Scientist: The target is nitrogen regulatory protein P-II from Treponema: MFRAEIIANNSVQDDIIEVLEENIPGILYTIQPLAHGRGGNDYKLGSGTWPETNFILVSYIDDEDKDSVRAIIAAVKKRFPDEGIKLFFVRAED

The starting nanobody, numbered sequentially along its chain: DVQLQESGGGLVQAGGSLRLSCAASGSLSSFSSVGWWRQAPGKEREFVARILKRDILDLADSVKGRFTISIDSAENTLALQMNRLKPEDTAVYYCFARGWGRYWGQGTQVTVSS

In silico complex, binder last:
Amino acid sequence: MFRAEIIANNSVQDDIIEVLEENIPGILYTIQPLAHGRGGNDYKLGSGTWPETNFILVSYIDDEDKDSVRAIIAAVKKRFPDEGIKLFFVRAED
Amino acid sequence: DVQLQESGGGLVQAGGSLRLSCAASGSLSSFSSVGWWRQAPGKEREFVARILKRDILDLADSVKGRFTISIDSAENTLALQMNRLKPEDTAVYYCFARGWGRYWGQGTQVTVSS
């Protein structure tokens, strides 16, 4: 089991959720819908604008779905190359 | 009840090609993703390639540029075209489908001789 952590610009939240749900039926996730931070590539602090803020999505997924999540996020990155999108995995047990 | 059946495995010399096929008892388009895993003796099962919704293709780095994954809608089969095969590609290859459940084929042996 893995915990998937997605930290991304709020502008792509709906796109990420749609592709995840379409490709991983029954995926469960929790979203922190407003987060501020500093990224490694481009740096978006949300100064004066709501659309420039980040969200954090956390999902616990089975081992077979890990590479699907990676492929989904890679595809979203290609579609929105200027948006900050980061994906991390942590091995987990429940 | 979903059943997956692989075919096309065999023995081939290094540098050669093989085409694997996977037939499903239901429509392959009904799954959220379909793909291939492989397992070499004494190793864990590893990801090879998959097709996700929205034409998202995913291939393991070790097979990029050598393997091609596709669906033949008319025949309802998933294919893996394997070119420039190496001895390290030797494994049992499993068809995998993801929907609300997780479905595995029985596997087909691919052996690449040096």
């Amino acid at each position: 089991m893995f915990r998937a952590e997605i930290i991304a610009n709020n502008s792509v939240q709906d796109d990420i959720i749609e592709v995840l749900e379409e490709n991983i039926p029954g995926i469960l996730y929790t979203i922190q819908p407003l987060a501020h931070g500093r990224g490694g590539n481009d740096y978006k602090l949300g100064s004066g604008t709501w659309p420039e803020t980040n969200f954090i999505l956390v999902s616990y997924i089975d081992d077979e779905d890990k590479d699907s999540v990676r492929a989904i996020i890679a595809a979203v990155k290609k579609r929105f190359p200027d948006e900050g999108i980061k994906l991390f995995f942590v091995r987990a047990e429940d | 009840d979903v059943q997956l059946q692989e075919s096309g495995g065999g023995l081939v010399q290094a540098g050669g090609s093989l085409r694997l096929s996977c037939a499903a008892s239901g429509s392959l388009s009904s799954f959220s993703s379909v793909g291939w895993w492989r397992q070499a003796p004494g190793k864990e099962r590893e990801f090879v390639a998959r097709i996700l919704k929205r034409d998202i293709l995913d291939l393991a780095d070790s097979v990029k540029g050598r393997f091609t994954i596709s669906i033949d809608s008319a025949e309802n089969t998933l294919a893996l075209q394997m070119n420039r095969l190496k001895p390290e590609d030797t494994a049992v290859y499993y068809c995998f489908a993801r929907g609300w459940g997780r479905y595995w084929g029985q596997g087909t042996q691919v052996t690449v001789s040096s």

Colleague: All structures and binding outcomes here are computed predictions, and none has been measured.

Scientist: The first mutant changes the binder's CDR3: Arg98 to Tyr and Gly99 to Trp. Arg98 forms a salt bridge with target Asp65, while Gly99 grazes target Pro25. Stronger or weaker candidate?

Colleague: Weaker, by prediction, with no reliable bound pose. Losing the charge pair or crowding in a bulky tryptophan could each be responsible. The starting design remains the parent sequence.

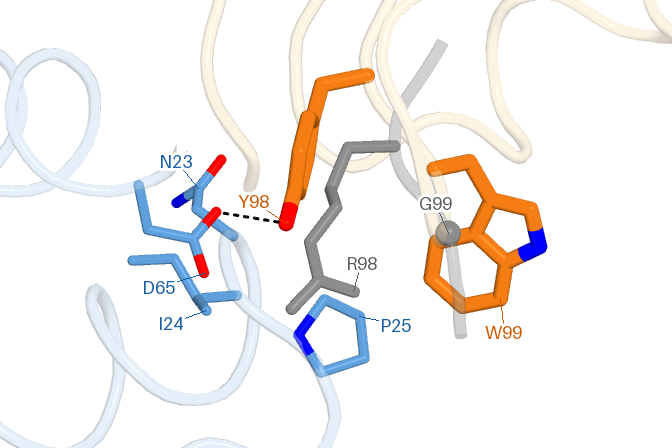
Arg98 to Tyr and Gly99 to Trp near target Pro25 and Asp65, with old side chains gray, new ones orange and target residues blue. In every panel, a dashed line is a polar contact in that particular model; a bond that most other predictions lack is treated as absent in the text.

Scientist: Would Leu52 to Ser in CDR2, with Trp100 to Tyr, compromise the hold? The leucine rests against target Asn23 and Ser68, the tryptophan against target Pro25 and Gly26.

Colleague: Yes, the hold is predicted to loosen, and no dependable pose emerges. Both swaps shrink a side chain, so they may sacrifice packing.

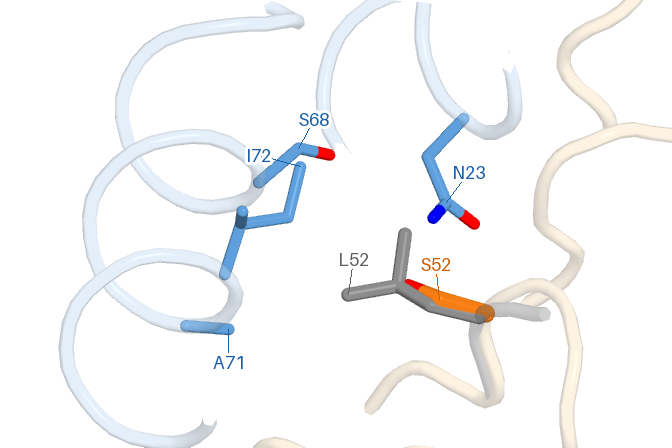
Leu52 to Ser, laid onto the parent's pose, near target Asn23, Ser68, Ala71 and Ile72.

Scientist: CDR3's Phe96 lies against target Glu64, and Arg98 pairs with target Asp65. Is binding enhanced by Phe96 to Lys plus Arg98 to Tyr?

Colleague: No, predicted binding is diminished, and the placement is uncertain. Lysine might seem to suit an acidic patch, but this pair gives up both the phenyl ring and an existing salt bridge.

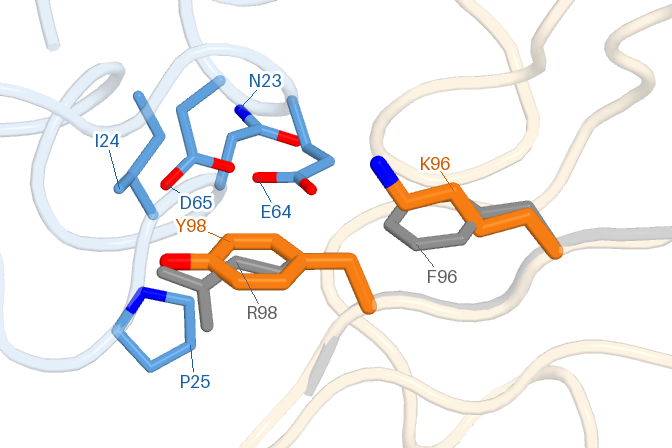
Phe96 to Lys and Arg98 to Tyr, laid onto the parent's pose, near target Glu64 and Asp65.

Scientist: What happens with Arg54 to Phe alone? This CDR2 arginine bridges to target Glu18 and Glu22 and touches Val19, though the target's positive Arg79 is close.

Colleague: Modelled binding gets weaker, with no convincing pose. Pairing with the glutamates probably outweighs any repulsion from Arg79.

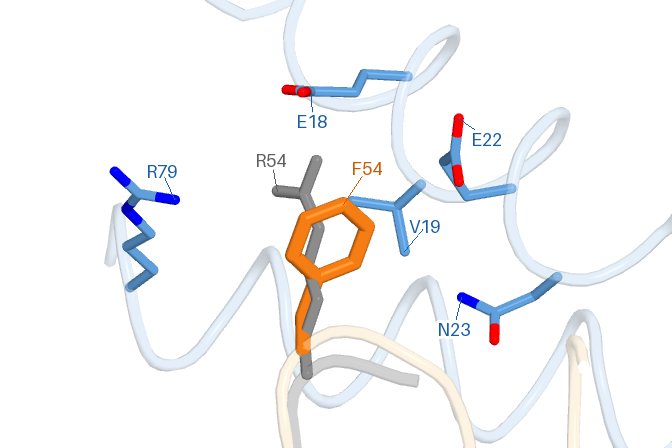
Arg54 to Phe near target Glu18, Val19, Glu22 and Arg79.

Scientist: Quick check on Leu52 to Tyr, Asp58 to Thr and Arg102 to Glu: gain, loss or wash? Leu52 contacts target Asn23 and Ser68, and Asp58 in CDR2 touches target Ala71. CDR3's Arg102 bridges to target Asp62, Glu64 and Asp65.

Colleague: A predicted loss, without a trustworthy pose. Glutamate facing an acidic cluster is a natural suspect, although the swaps can't be judged separately.

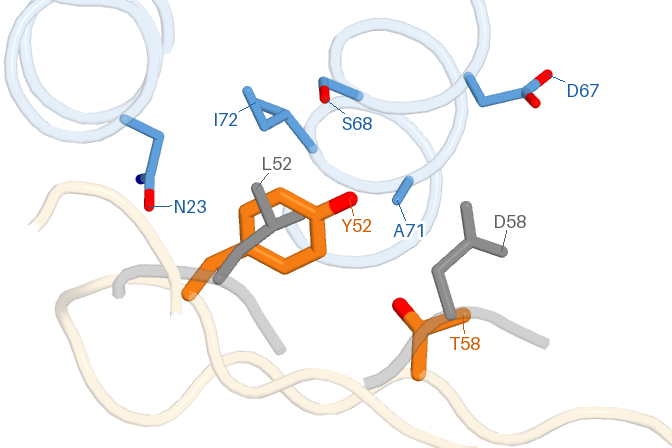
Leu52 to Tyr and Asp58 to Thr near target Asn23, Asp67, Ser68 and Ala71.

Scientist: Ser32 in CDR1 hydrogen-bonds to the backbone of target Asn23 and touches Pro25. Do Ser32 to Thr and Arg98 to Ala, at the bridge to target Asp65, make a stronger or weaker candidate?

Colleague: Weaker, the predictions suggest, and its position is unresolved. Alanine cannot keep the salt bridge, and threonine's extra methyl may also fit poorly.

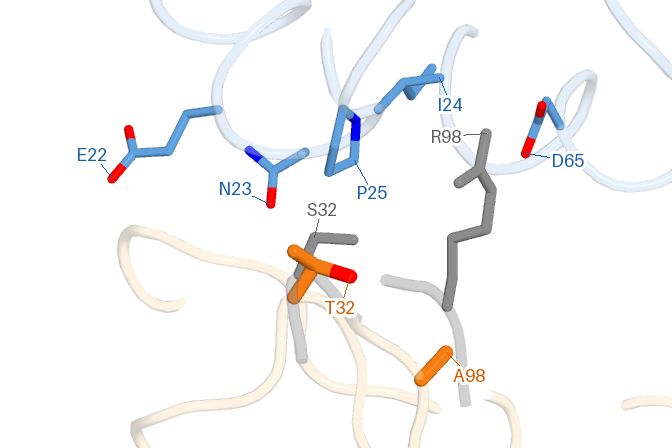
Ser32 to Thr and Arg98 to Ala near target Asn23, Pro25 and Asp65.

Scientist: Would Asp58 to Phe, Phe96 to Lys and Arg102 to Lys compromise the hold? The old residues meet target Ala71, Glu64 and the acidic cluster, respectively.

Colleague: Probably, since predicted binding falls and no pose is credible. Position 102 keeps its charge, so the added bulk at 58 or the missing ring at 96 may matter more.

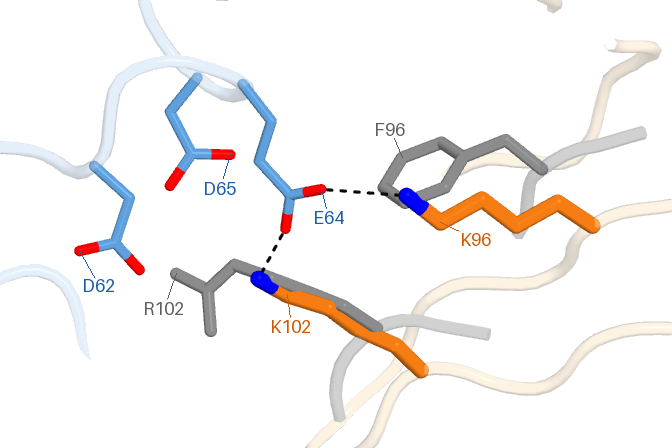
Arg102 to Lys and Phe96 to Lys near target Asp62, Glu64 and Asp65.

Scientist: Back to Arg54, which pairs with target Glu18 and Glu22 beside Val19. Is binding enhanced by Arg54 to Ile?

Colleague: No, it is expected to drop, again without a settled pose. With both aromatic and branched replacements faring worse, hydrophobic contact seems a poor substitute for positive charge here.

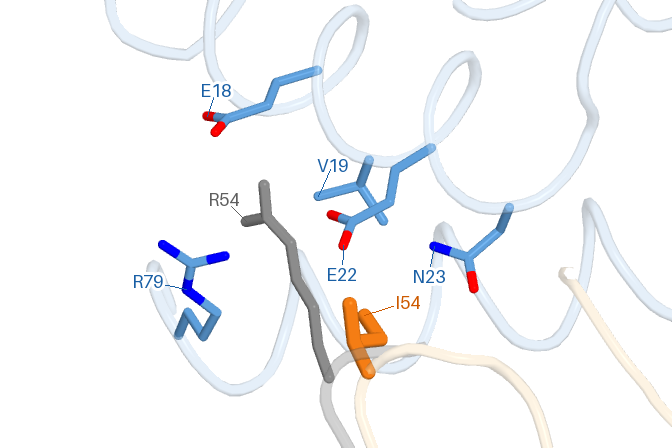
Arg54 to Ile near target Glu18, Val19, Glu22 and Arg79.

Scientist: What happens with Ser32 to Arg, where the serine sits against target Asn23 and Pro25?

Colleague: Predicted binding weakens, and the placement is doubtful. Despite the target's many acids, this spot may only have room for something small.

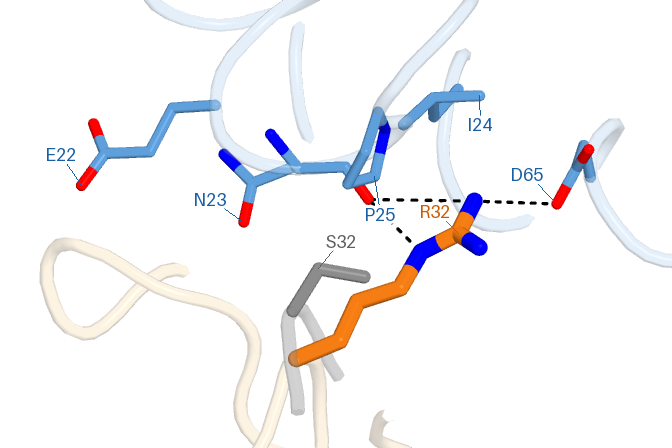
Ser32 to Arg near target Glu22, Asn23, Pro25 and Asp65.

Scientist: Arg102 to Tyr, at the salt bridges to target Asp62, Glu64 and Asp65: gain, loss or wash?

Colleague: A predicted gain, so this becomes the parent sequence. Tyr102 lies against those same acids and hydrogen-bonds to Asp62 and Asp65. Elsewhere, binder Leu52 reaches target Ile72, Asp58 pairs with target Arg70, and Arg98 touches target Pro25. A ring with a hydroxyl apparently serves this patch well without a charge.

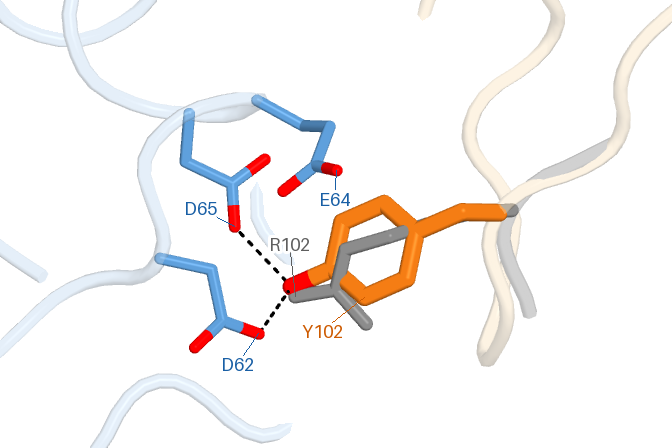
Arg102 to Tyr near target Asp62, Glu64 and Asp65.

Scientist: Next come Ser29 to Leu in CDR1, Asp58 to Thr and Gly99 to Ser. Ser29 has no steady contact, and Gly99 brushes target Pro25. Asp58 touches target Ala71 and pairs with Arg70, but lies near the target's negative Asp67. Stronger or weaker?

Colleague: Much stronger in the predictions, and all three swaps carry forward. Thr58 keeps the Ala71 contact, Leu29 makes no steady contact, and Ser99 still only brushes Pro25. Binder Arg50 in CDR2 gains a salt bridge to target Asp67. Arg98 trades packing on Pro25 for a hydrogen bond to its backbone, while Ser32 loses its bond to Asn23. Removing the negative charge beside Asp67 plausibly helps, but no swap is isolated.

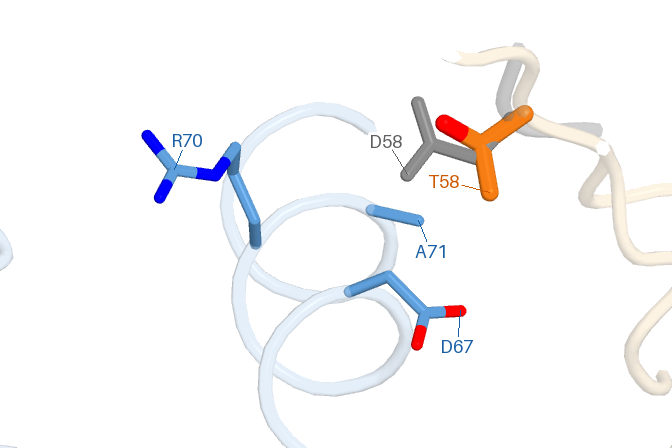
Asp58 to Thr near target Asp67, Arg70 and Ala71.

Scientist: Would Lys53 to Arg and Thr58 to Asp compromise the hold? Lys53 in CDR2 rests on target Glu22 and Asn23, with a backbone hydrogen bond to the latter, and Thr58 touches target Ala71.

Colleague: Yes, the predicted hold is far weaker. Arg53 keeps the backbone bond and Glu22 contact but stops packing against Asn23. Asp58 again sits near target Asp67, the binder's Arg50 loses its bridge there, and framework Trp104 leaves target Glu64. That supports the repulsion idea, though Arg53 may contribute.

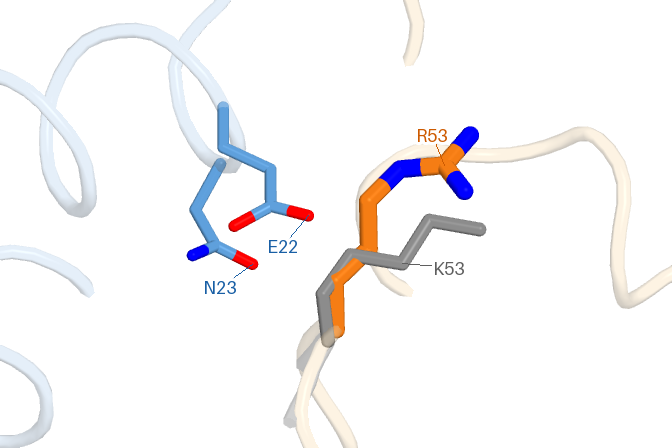
Lys53 to Arg near target Glu22 and Asn23.

Scientist: Is binding enhanced by Ile56 to Met with Tyr102 to Lys? Ile56 in CDR2 touches target Ala71 and Ala75, and Tyr102 covers the acidic cluster.

Colleague: Yes, as modelled, making this the new parent sequence. Met56 contacts target Val19, Ile72 and Ala75, while Lys102 bridges to target Asp62 and Glu64. Binder Leu52 gives up its Ile72 contact. Flexible methionine may reach further into the hydrophobic patch between the helices, and lysine complements the acids, but the credit can't be divided.

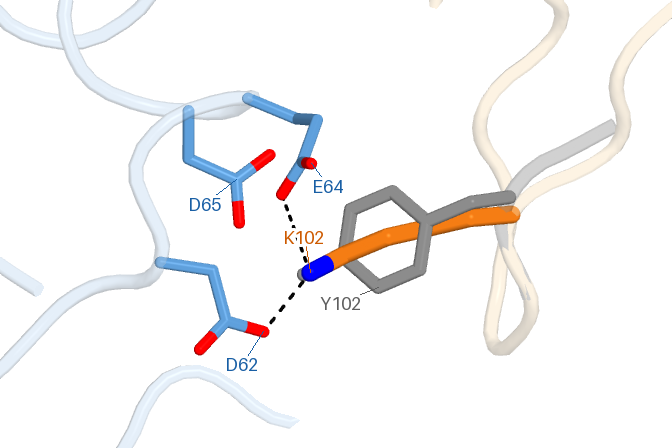
Tyr102 to Lys near target Asp62, Glu64 and Asp65.

Scientist: What happens with Arg98 to Glu and Lys102 to Arg? Arg98 engages target Asp65 and the Pro25 backbone, and Lys102 pairs with target Asp62 and Glu64.

Colleague: Predicted binding gets much weaker, with no reliable pose. Arginine at 102 was compatible with the starting complex, so I suspect the charge reversal beside Asp65.

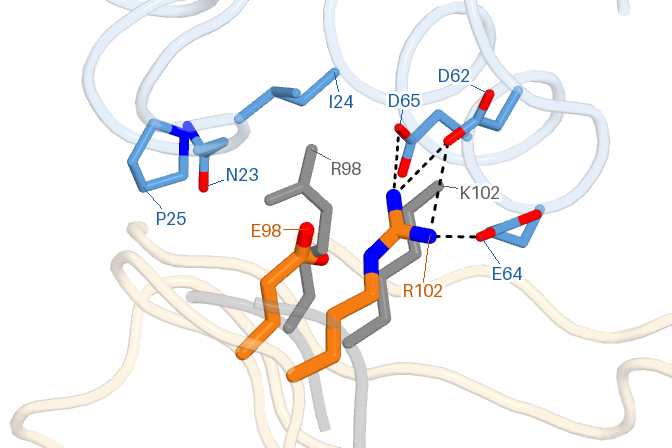
Arg98 to Glu and Lys102 to Arg near target Pro25, Asp62, Glu64 and Asp65.

Scientist: Ser99 to Ala, where the serine just skims target Pro25: gain, loss or wash?

Colleague: A wash by prediction, so the parent sequence keeps serine. Alanine skims Pro25 too, although binder Arg98 loses its bond to that residue's backbone. The serine hydroxyl seems to add little.

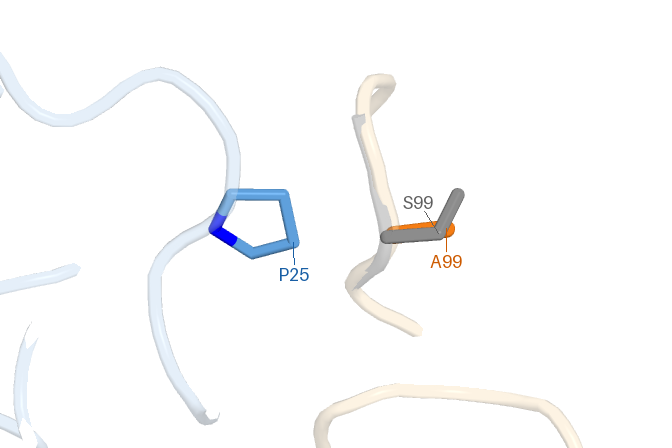
Ser99 to Ala beside target Pro25.

Scientist: Consider Arg50 to Lys, Met56 to Thr and Trp100 to Thr. Arg50 bridges to target Asp67 and hydrogen-bonds to Ser68 and the Glu64 backbone. Met56 fills the hydrophobic patch, and Trp100 covers target Pro25 and Gly26. Stronger or weaker?

Colleague: Weaker, as computed. Lys50 keeps the hydrogen bonds but loses Asp67. Thr56 touches only target Ala71, and Thr100 hardly reaches Pro25. Binder Arg54 also stops packing against target Val19 and Glu22. The shorter side chains probably leave too much surface uncovered.

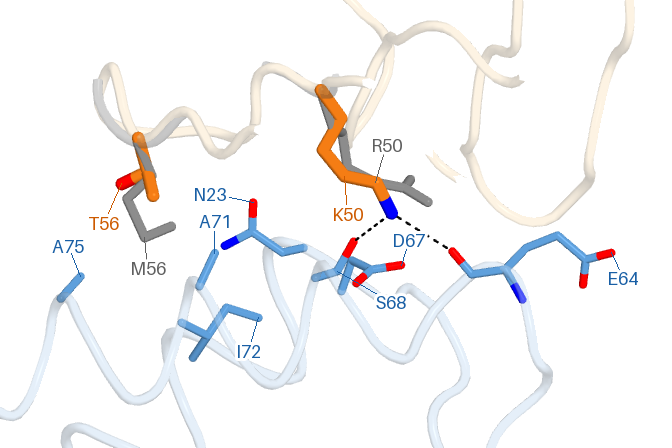
Arg50 to Lys and Met56 to Thr near target Asp67, Ser68, Ala71 and Ile72.

Scientist: Would Met56 to His, Thr58 to Met and Lys102 to Asn compromise the hold? The old residues meet the target's hydrophobic patch, Ala71, and Asp62 and Glu64, respectively.

Colleague: Yes, severely in the predictions, and no pose is dependable. A polar ring in the hydrophobic patch, extra length at 58 or lost salt bridges could each contribute. Charge alone is an incomplete explanation, since neutral tyrosine did well at 102.

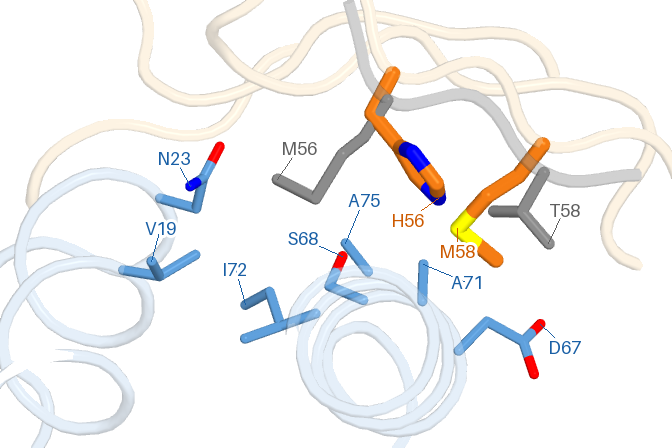
Met56 to His and Thr58 to Met near target Val19, Ala71, Ile72 and Ala75.

Scientist: Is binding enhanced by Ser33 to Val, Arg50 to Ser and Leu52 to Ile? Ser33 in CDR1 grazes target Ser68, Arg50 engages target Glu64, Asp67 and Ser68, and Leu52 rests on target Asn23 and Ser68.

Colleague: No, predicted binding is sharply diminished. Val33 only brushes Asn23 and Ser68, and Ile52 keeps leucine's contacts, but Ser50 makes no steady contact. Binder Lys53 also loses its backbone bond to target Asn23, and Arg54 its bridge to target Glu18. Losing Arg50's network is the likeliest cause, though it isn't isolated.

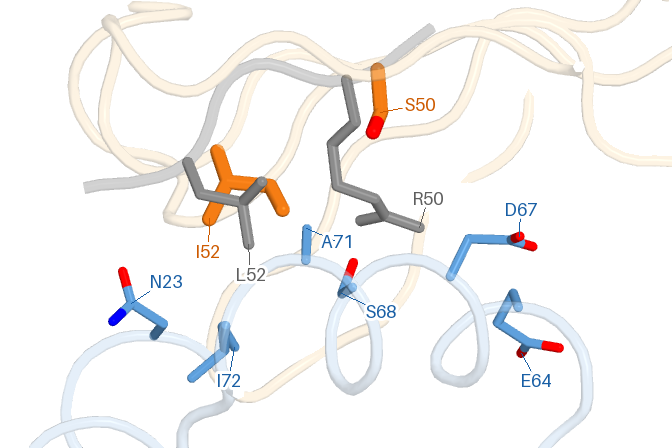
Arg50 to Ser and Leu52 to Ile near target Asn23, Glu64, Asp67 and Ser68.

Scientist: Which design comes out best overall?

Colleague: The one carrying Ser29 to Leu, Ile56 to Met, Asp58 to Thr, Gly99 to Ser and Arg102 to Lys. Its interface is confidently modelled, and it is predicted to bind far better than the start: DVQLQESGGGLVQAGGSLRLSCAASGSLLSFSSVGWWRQAPGKEREFVARILKRDMLTLADSVKGRFTISIDSAENTLALQMNRLKPEDTAVYYCFARSWGKYWGQGTQVTVSS

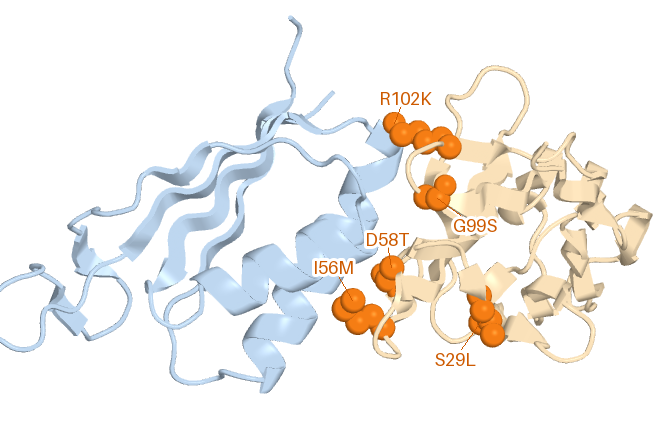
The whole final complex, with the target pale blue, the binder pale orange and side chains that differ from the start as orange spheres.

Scientist: So what does this target want from a binder?

Colleague: The predictions favor well-placed positive charges against its acids: binder Arg54 at target Glu18 and Glu22, Arg50 at Asp67, and Arg98 at Asp65. Binder position 102, facing target Asp62 and Glu64, accommodates lysine or tyrosine.

They also favor packing around those charges: binder Met56 on target Val19, Ile72 and Ala75, Leu52 and Lys53 on Asn23, and Trp100 on Pro25 and Gly26. Binder Phe96, Trp37 and Trp104 surround target Glu64, and Phe47 meets Asp67. Small, neutral residues seem to suit binder positions 32, 58 and 99.

They disfavor hydrophobic replacements for Arg54, arginine at 32, acids at 58, 98 or 102, and shrinking the large contact residues. The first two preferences rest on single swaps, while the others are inferred from combined changes and are less certain.